Interviewer: The target is a response regulator transcription factor from a Chloroflexota bacterium.

Target sequence: MPQANYLLVSQNDALGQVLGHALNARWANLSTAQNSDEAFRYLERDQVEAIFVDARDVSECKPLRSRWRGPIVLLFNGDTKSAALRGYQIGADLALAIPCDSRELVARVRALTRRIALQPS

Starting minibinder: PTEKEIREGMIVLRKFLRNLKDSIDDAMDNPELALAYKKATERDYNMIAEYFISKGLPEILKILTEAYEKGQKLFSEIWEEYLKEKKKQ

Here is the predicted structure of the unmutated complex.
């Protein structure tokens, strides 16, 4: 069985492949959804450790935050840097620049999931 | 600056401080990650400081910078101690 399940909200298949490759080194599974509605259908069937959101879809952070209590991580690049700041304002817990070292990615997500797992209610 | 700009800046500051604390906590338990956290925090700081400068939020920027500098020092100290322990092996 996989050690951790992650979900990416993105319409960009290339991002899903890059993120999936980076996460594979930790025995993780990455599933994808094109929007928050599809993400919620996935969440009806499976638990996930964190939801990643493509910065091009930063507006999806709001519906996700309203119904999902777990970690939300926004992934941005130089072209979508302003979305990172907006993501923080509408529900993201962490914004990560991509491309980045996979070790850095895993470390940042690990620290976030550790804190949120320890929060009451 | 407007009240909205101040409030938005405070939200971003809070997220940075929370993420910095998370990184320090994990680096203390996993010191081999201290340099990764230091680099990641530097990238966060550069983006957020630029934002605060552009919005004319110098008081919030000062708080951000002080926390950042203390965090960077801690990451370096954690890393240096890790290297000392590794050399004993």
């Amino acid at each position: 069985m996989p050690q951790a399940n992650y979900l990416l909200v993105s319409q960009n298949d290339a991002l899903g492949q890059v993120l999936g490759h980076a996460l594979n080194a930790r025995w993780a599974n990455l599933s994808t959804a094109q929007n928050s509605d599809e993400a919620f259908r996935y969440l009806e069937r499976d638990q996930v450790e964190a939801i990643f959101v493509d910065a091009r879809d930063v507006s999806e952070c709001k519906p996700l935050r309203s119904r999902w209590r777990g970690p939300i991580v926004l992934l941005f690049n130089g072209d979508t840097k302003s979305a990172a700041l907006r993501g923080y304002q509408i529900g993201a817990d962490l914004a990560l620049a991509i491309p980045c070292d996979s070790r850095e990615l895993v470390a940042r997500v690990r620290a976030l999931t550790r804190r949120i797992a320890l929060q009451p209610s | 600056p407007t009240e909205k700009e101040i409030r938005e800046g405070m939200i971003v500051l809070r997220k940075f401080l929370r993420n910095l604390k998370d990184s320090i906590d994990d680096a203390m338990d996993n010191p081999e990650l201290a340099l990764a956290y230091k680099k990641a925090t530097e990238r966060d700081y550069n983006m957020i400081a630029e934002y605060f400068i552009s919005k004319g939020l110098p008081e919030i920027l000062k708080i951000l910078t002080e926390a950042y500098e203390k965090g960077q020092k801690l990451f370096s100290e954690i890393w240096e101690e890790y290297l000392k322990e590794k050399k004993k092996q």

All structures and changes in binding here are predictions, not measurements. What does K15F/D29E do in the binder's first helix?

Designer: Predicted binding is reduced. Phe15 still rests against target Tyr88 but cannot make lysine's hydrogen bond to the target's Ala92 backbone. Glu29 keeps the salt bridge to target Arg114, while binder Asp25 and Asp26 lose their bonds to it. Either substitution could be responsible.

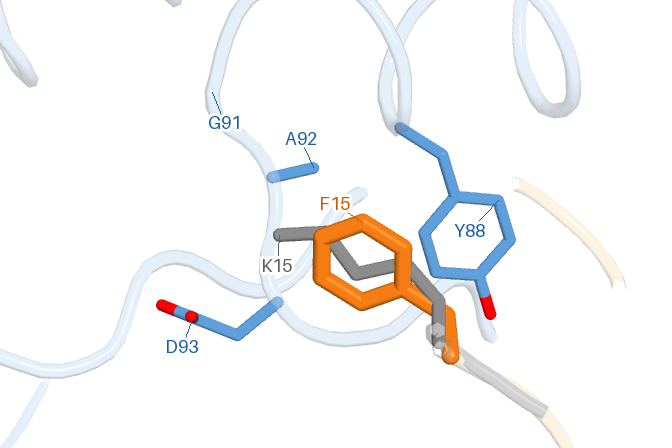
K15F near target Tyr88, Ala92 and Asp93, with the old side chain gray, the new one orange and target residues blue. Each close-up shows one of several predicted models, with close polar atoms joined by dashes; the description keeps to bonds found in a majority of the models.

Interviewer: What about F75L, in the third helix?

Designer: Predicted binding is essentially unchanged. Neither side chain has a lasting contact with the target, and the starting design remains the current lead.

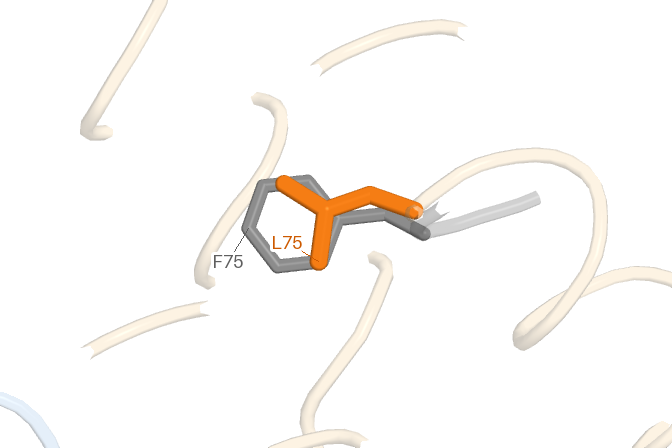
F75L, with no target residue close enough to draw.

Interviewer: And L35K/Y37H, in the second helix?

Designer: This variant outperforms in silico and becomes the current lead. Position 35 stays off the interface. His37 still touches target Ala107, but gives up tyrosine's hydrogen bond to that backbone and its packing against target Arg108 and Ala111. Meanwhile, binder Ser23 gains a hydrogen bond to Arg108, and binder Asn19 and Lys39 reach target Leu94 and Glu104. The smaller ring may let its neighbors settle in, though neither substitution is tested alone.

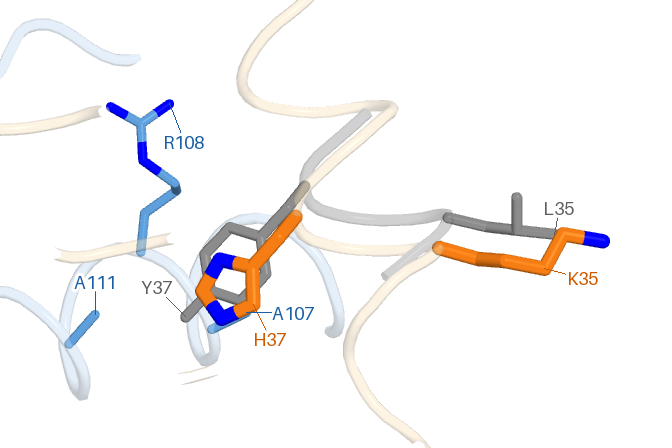
L35K/Y37H, with target Ala107, Arg108 and Ala111.

Interviewer: How does D29M fare, at the end of the first helix?

Designer: The predicted effect is positive, so it is kept. A salt bridge to target Arg114 gives way to packing against the same residue, and binder His37 now meets target Arg108. Covering arginine's hydrocarbon stem may be worth more here than a charge pair.

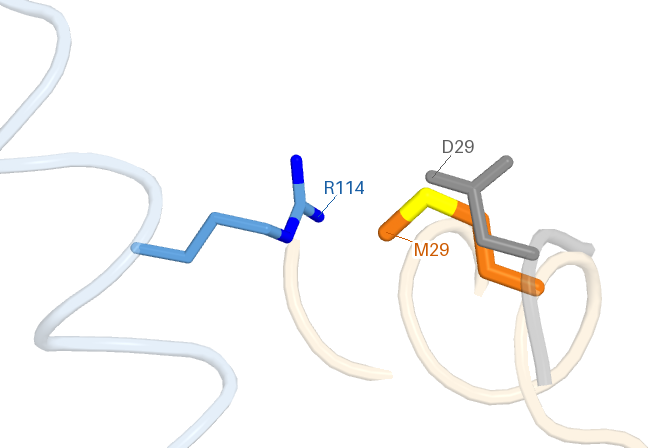
D29M beside target Arg114.

Interviewer: What happens with E32W/H37V, in the second helix?

Designer: Predicted binding is sharply reduced. Glu32's backbone had bonded to target Arg103, and His37 lay against target Ala107 and Arg108. The variant cannot be placed reliably, so its contacts offer no explanation.

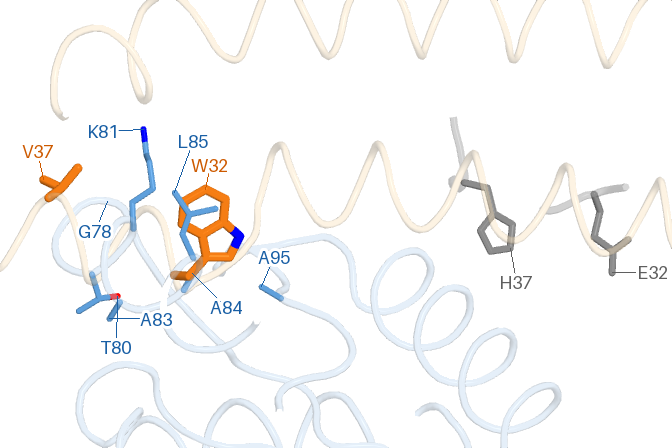
E32W/H37V laid onto the earlier design's pose, with target Lys81, Ala84 and Leu85.

Interviewer: And S23Q, in the first helix?

Designer: It is expected to be a much weaker binder. Glutamine leans on target Arg108 without serine's hydrogen bond, and binder Ile11, Asn19 and His37 lose contacts too. The longer side chain may wedge the surfaces apart.

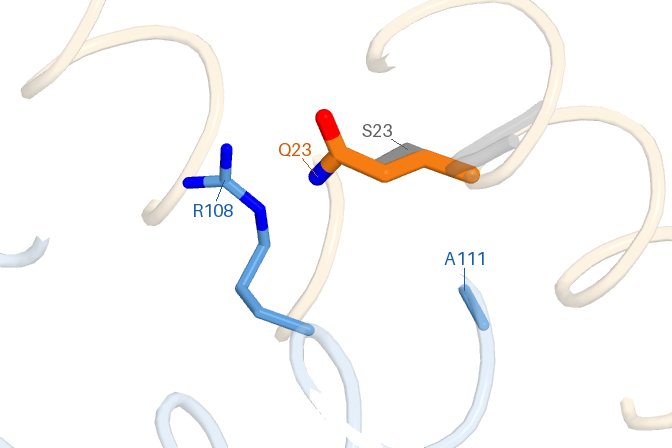
S23Q beside target Arg108 and Ala111.

Interviewer: What does E8K/R43G/Y51F do, across the first two helices?

Designer: It underperforms badly in silico, with no dependable binding arrangement. In the current lead, Glu8 touches target Gln89, Tyr51 touches target Leu85, and Arg43 forms a salt bridge with target Glu104. Glycine cannot make that bridge and tends to loosen helices, a plausible but unisolated cause.

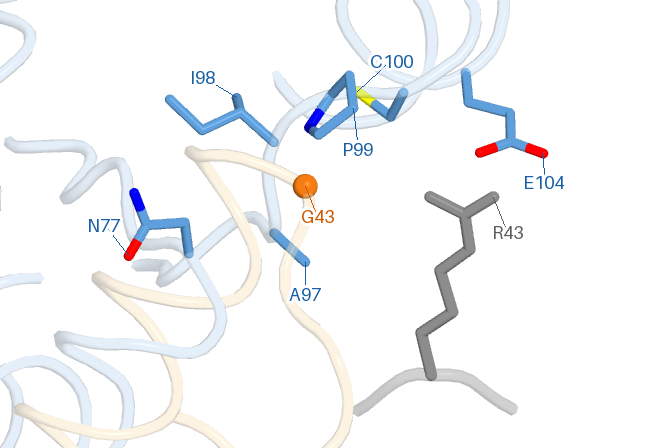
R43G laid onto the earlier design's pose, with target Pro99, Cys100 and Glu104.

Interviewer: How about S23Y/H37V?

Designer: The predicted effect is strongly negative. Tyr23 keeps a hydrogen bond to target Arg108 and presses against it and target Ala111, while Val37 only grazes target Ala107. Binder Ile11 and Asn19 lose contacts, as they do with Gln23. That again suggests crowding at position 23, although valine may contribute.

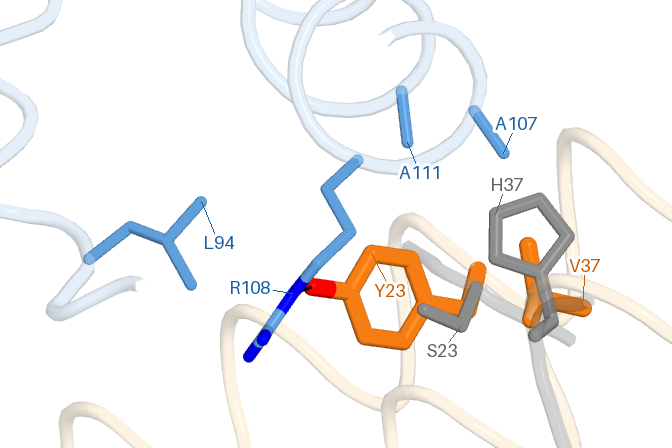
S23Y/H37V, with target Leu94, Ala107, Arg108 and Ala111.

Interviewer: And A36I, in the second helix?

Designer: It is predicted to be helpful and joins the current lead. Alanine touched only target Glu104, whereas isoleucine also reaches target Arg103. The added packing apparently outweighs contacts lost by binder His37, Lys39 and Ala40.

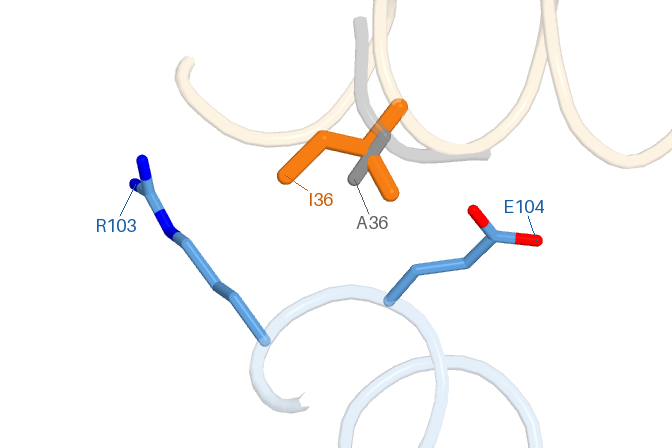
A36I beside target Arg103 and Glu104.

Interviewer: What comes of E8L/D25N/N30R, in the first helix and following loop?

Designer: Predicted binding is greatly reduced, and the binder's placement becomes uncertain. Glu8 had touched target Gln89, Asp25 had no stable contact, and Asn30 skimmed target Arg110 and Arg114. Removing acids and adding arginine may cause repulsion from this basic patch.

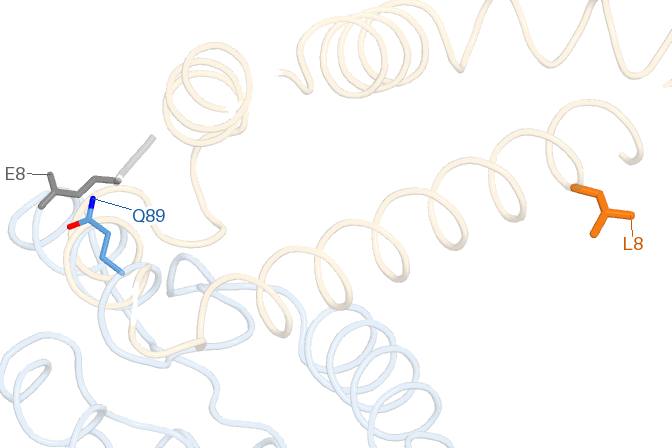
E8L laid onto the earlier design's pose, with target Gln89.

Interviewer: What comes of E8L/R18N/S54K, in the first two helices?

Designer: Predicted binding is improved, and all three are carried forward. Leu8 maintains contact with target Gln89, binder Val12 shifts from target Tyr88 to Gln89, and position 54 stays off the interface. Asn18 lies against target Arg115 as Arg18 did, but without the like charge. Relieving that repulsion is a reasonable explanation, though no variant isolates it.

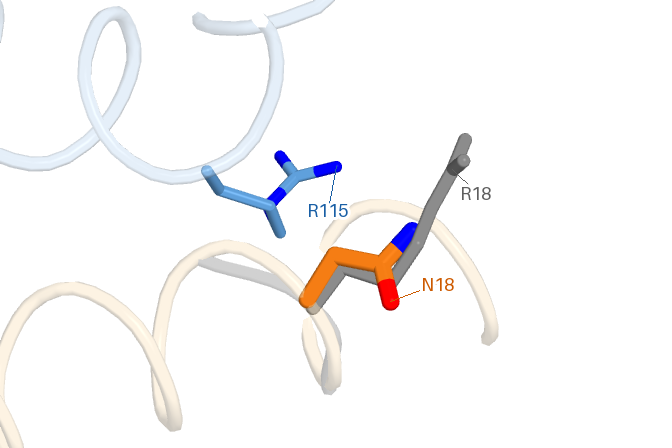
R18N beside target Arg115.

Interviewer: What does L8R do in the first helix?

Designer: It is predicted to be harmless but brings no clear gain, so Leu8 stays. Arginine also rests against target Gln89, and binder Val12 regains target Tyr88. The position seems tolerant of different chemistries.

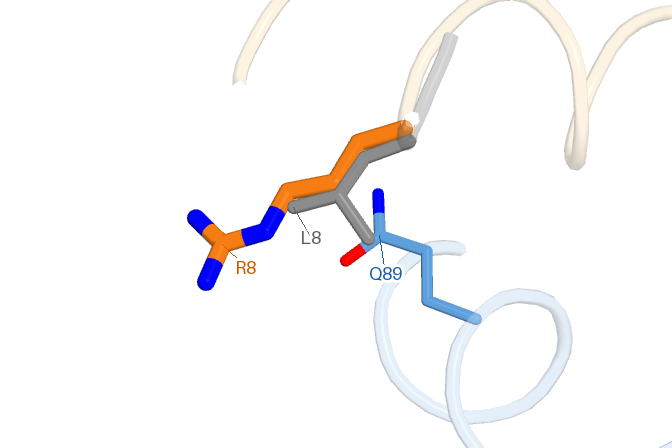
L8R beside target Gln89.

Interviewer: And V12M, one turn along?

Designer: It underperforms in silico. Valine sat against target Gln89, whereas methionine only brushes target Leu85, and binder Met47 loses target Ala84. The compact side chain probably fits better.

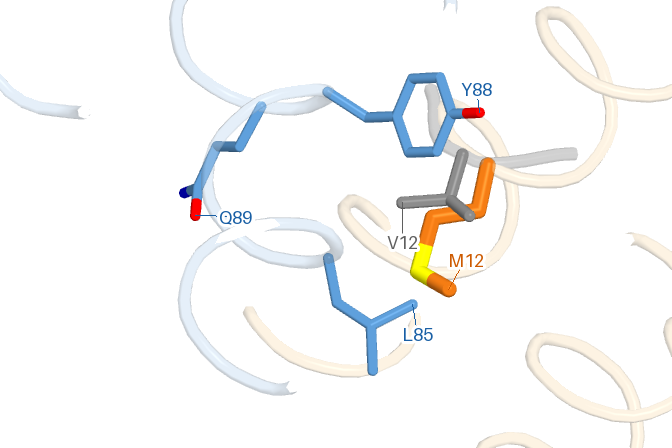
V12M, with target Leu85, Tyr88 and Gln89.

Interviewer: How does A40N fare, in the second helix?

Designer: It is predicted to be harmful. Both residues nestle against target Glu104 and Arg108, so the contacts don't explain it. A larger, polar group may be costly to bury there.

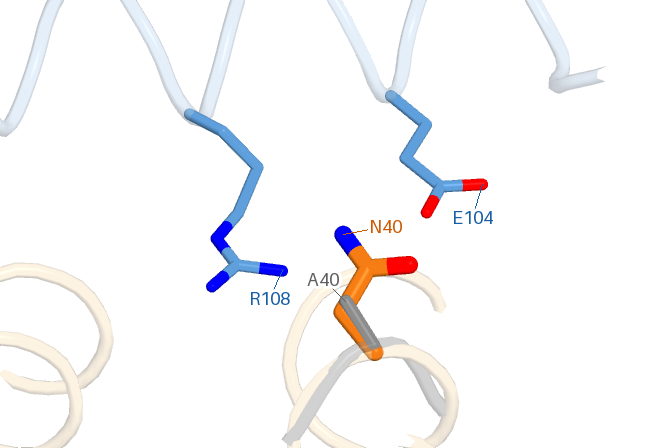
A40N beside target Glu104 and Arg108.

Interviewer: What about L33F, near that helix's start?

Designer: That variant is expected to be a far weaker binder. Leucine lay along target Arg103, and with phenylalanine no trustworthy complex emerges. Perhaps the rigid ring does not fit.

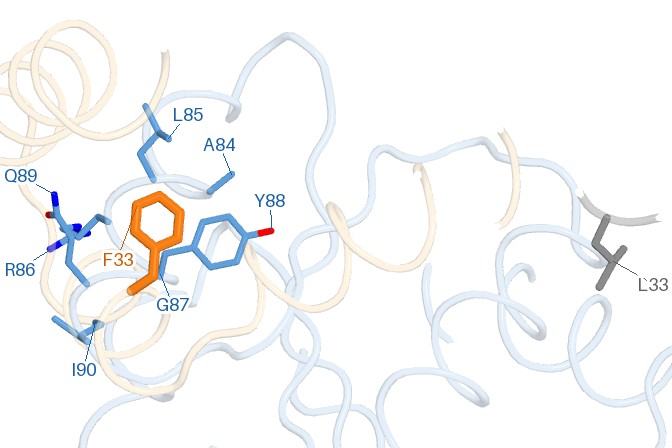
L33F laid onto the earlier design's pose, with target Leu85, Tyr88 and Gln89.

Interviewer: And E50Y, further along the same helix?

Designer: Predicted binding is steeply reduced, and the docking is unreliable. Tyrosine cannot replace glutamate's salt bridge to target Lys81, suggesting that this charge pair helps anchor the binder, though the added bulk may also matter.

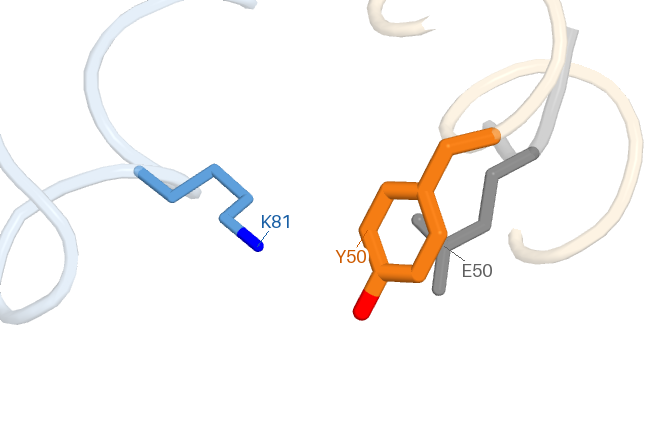
E50Y beside target Lys81.

Interviewer: What does D22S/D26N/L33R do, across the first two helices?

Designer: The predicted effect is severely negative, with no well-defined placement. Asp22 had paired with target Arg115, Asp26 with target Arg110 and Arg114, and Leu33 had touched target Arg103. Neutralizing both acids and adding a positive charge probably spoils the electrostatic match, but the individual effects cannot be separated.

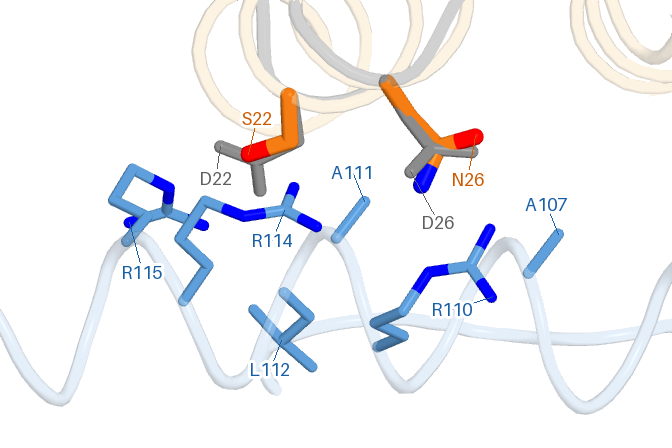
D22S/D26N laid onto the earlier design's pose, with target Arg110, Arg114 and Arg115.

Interviewer: Which design comes out best overall?

Designer: The one carrying E8L/R18N/D29M/L35K/A36I/Y37H/S54K. It is expected to be a much stronger binder than the start, and its interface is confidently predicted.

Final sequence: PTEKEIRLGMIVLRKFLNNLKDSIDDAMMNPELAKIHKKATERDYNMIAEYFIKKGLPEILKILTEAYEKGQKLFSEIWEEYLKEKKKQ

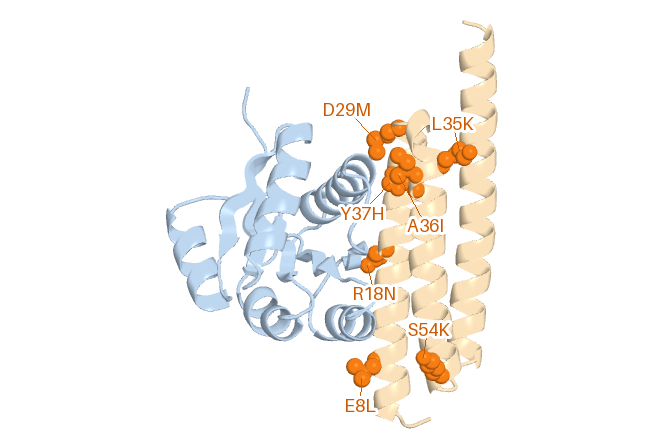
The final complex, with the target pale blue, the binder pale orange and side chains that differ from the start as orange spheres.

Interviewer: So what does this target want from a binder?

Designer: The predictions favor two helices that complement a largely basic surface. Binder Asp22 pairs with target Arg115, Asp26 with target Arg110 and Arg114, Asp44 with target Arg108, and Glu50 with target Lys81. Binder Lys15 and Arg43 answer the target's acidic Asp93 and Glu104, while Lys15 and Asn19 hydrogen-bond to the target's backbone.

They also favor nonpolar packing around those charges: binder Met29 against target Arg114, Leu33 and Ile36 against target Arg103, Met47 against target Phe76, Ala84 and Leu85, and Tyr51 against that same leucine. Compact residues are preferred at binder positions 12, 23 and 40. A neutral residue at 18 and histidine at 37 look suitable, although both arrive with other substitutions.

The predictions argue against adding bulk at those compact positions, placing an aromatic ring at binder position 33 or 50, stripping the remaining salt bridges, or bringing positive charge up to the target's arginines.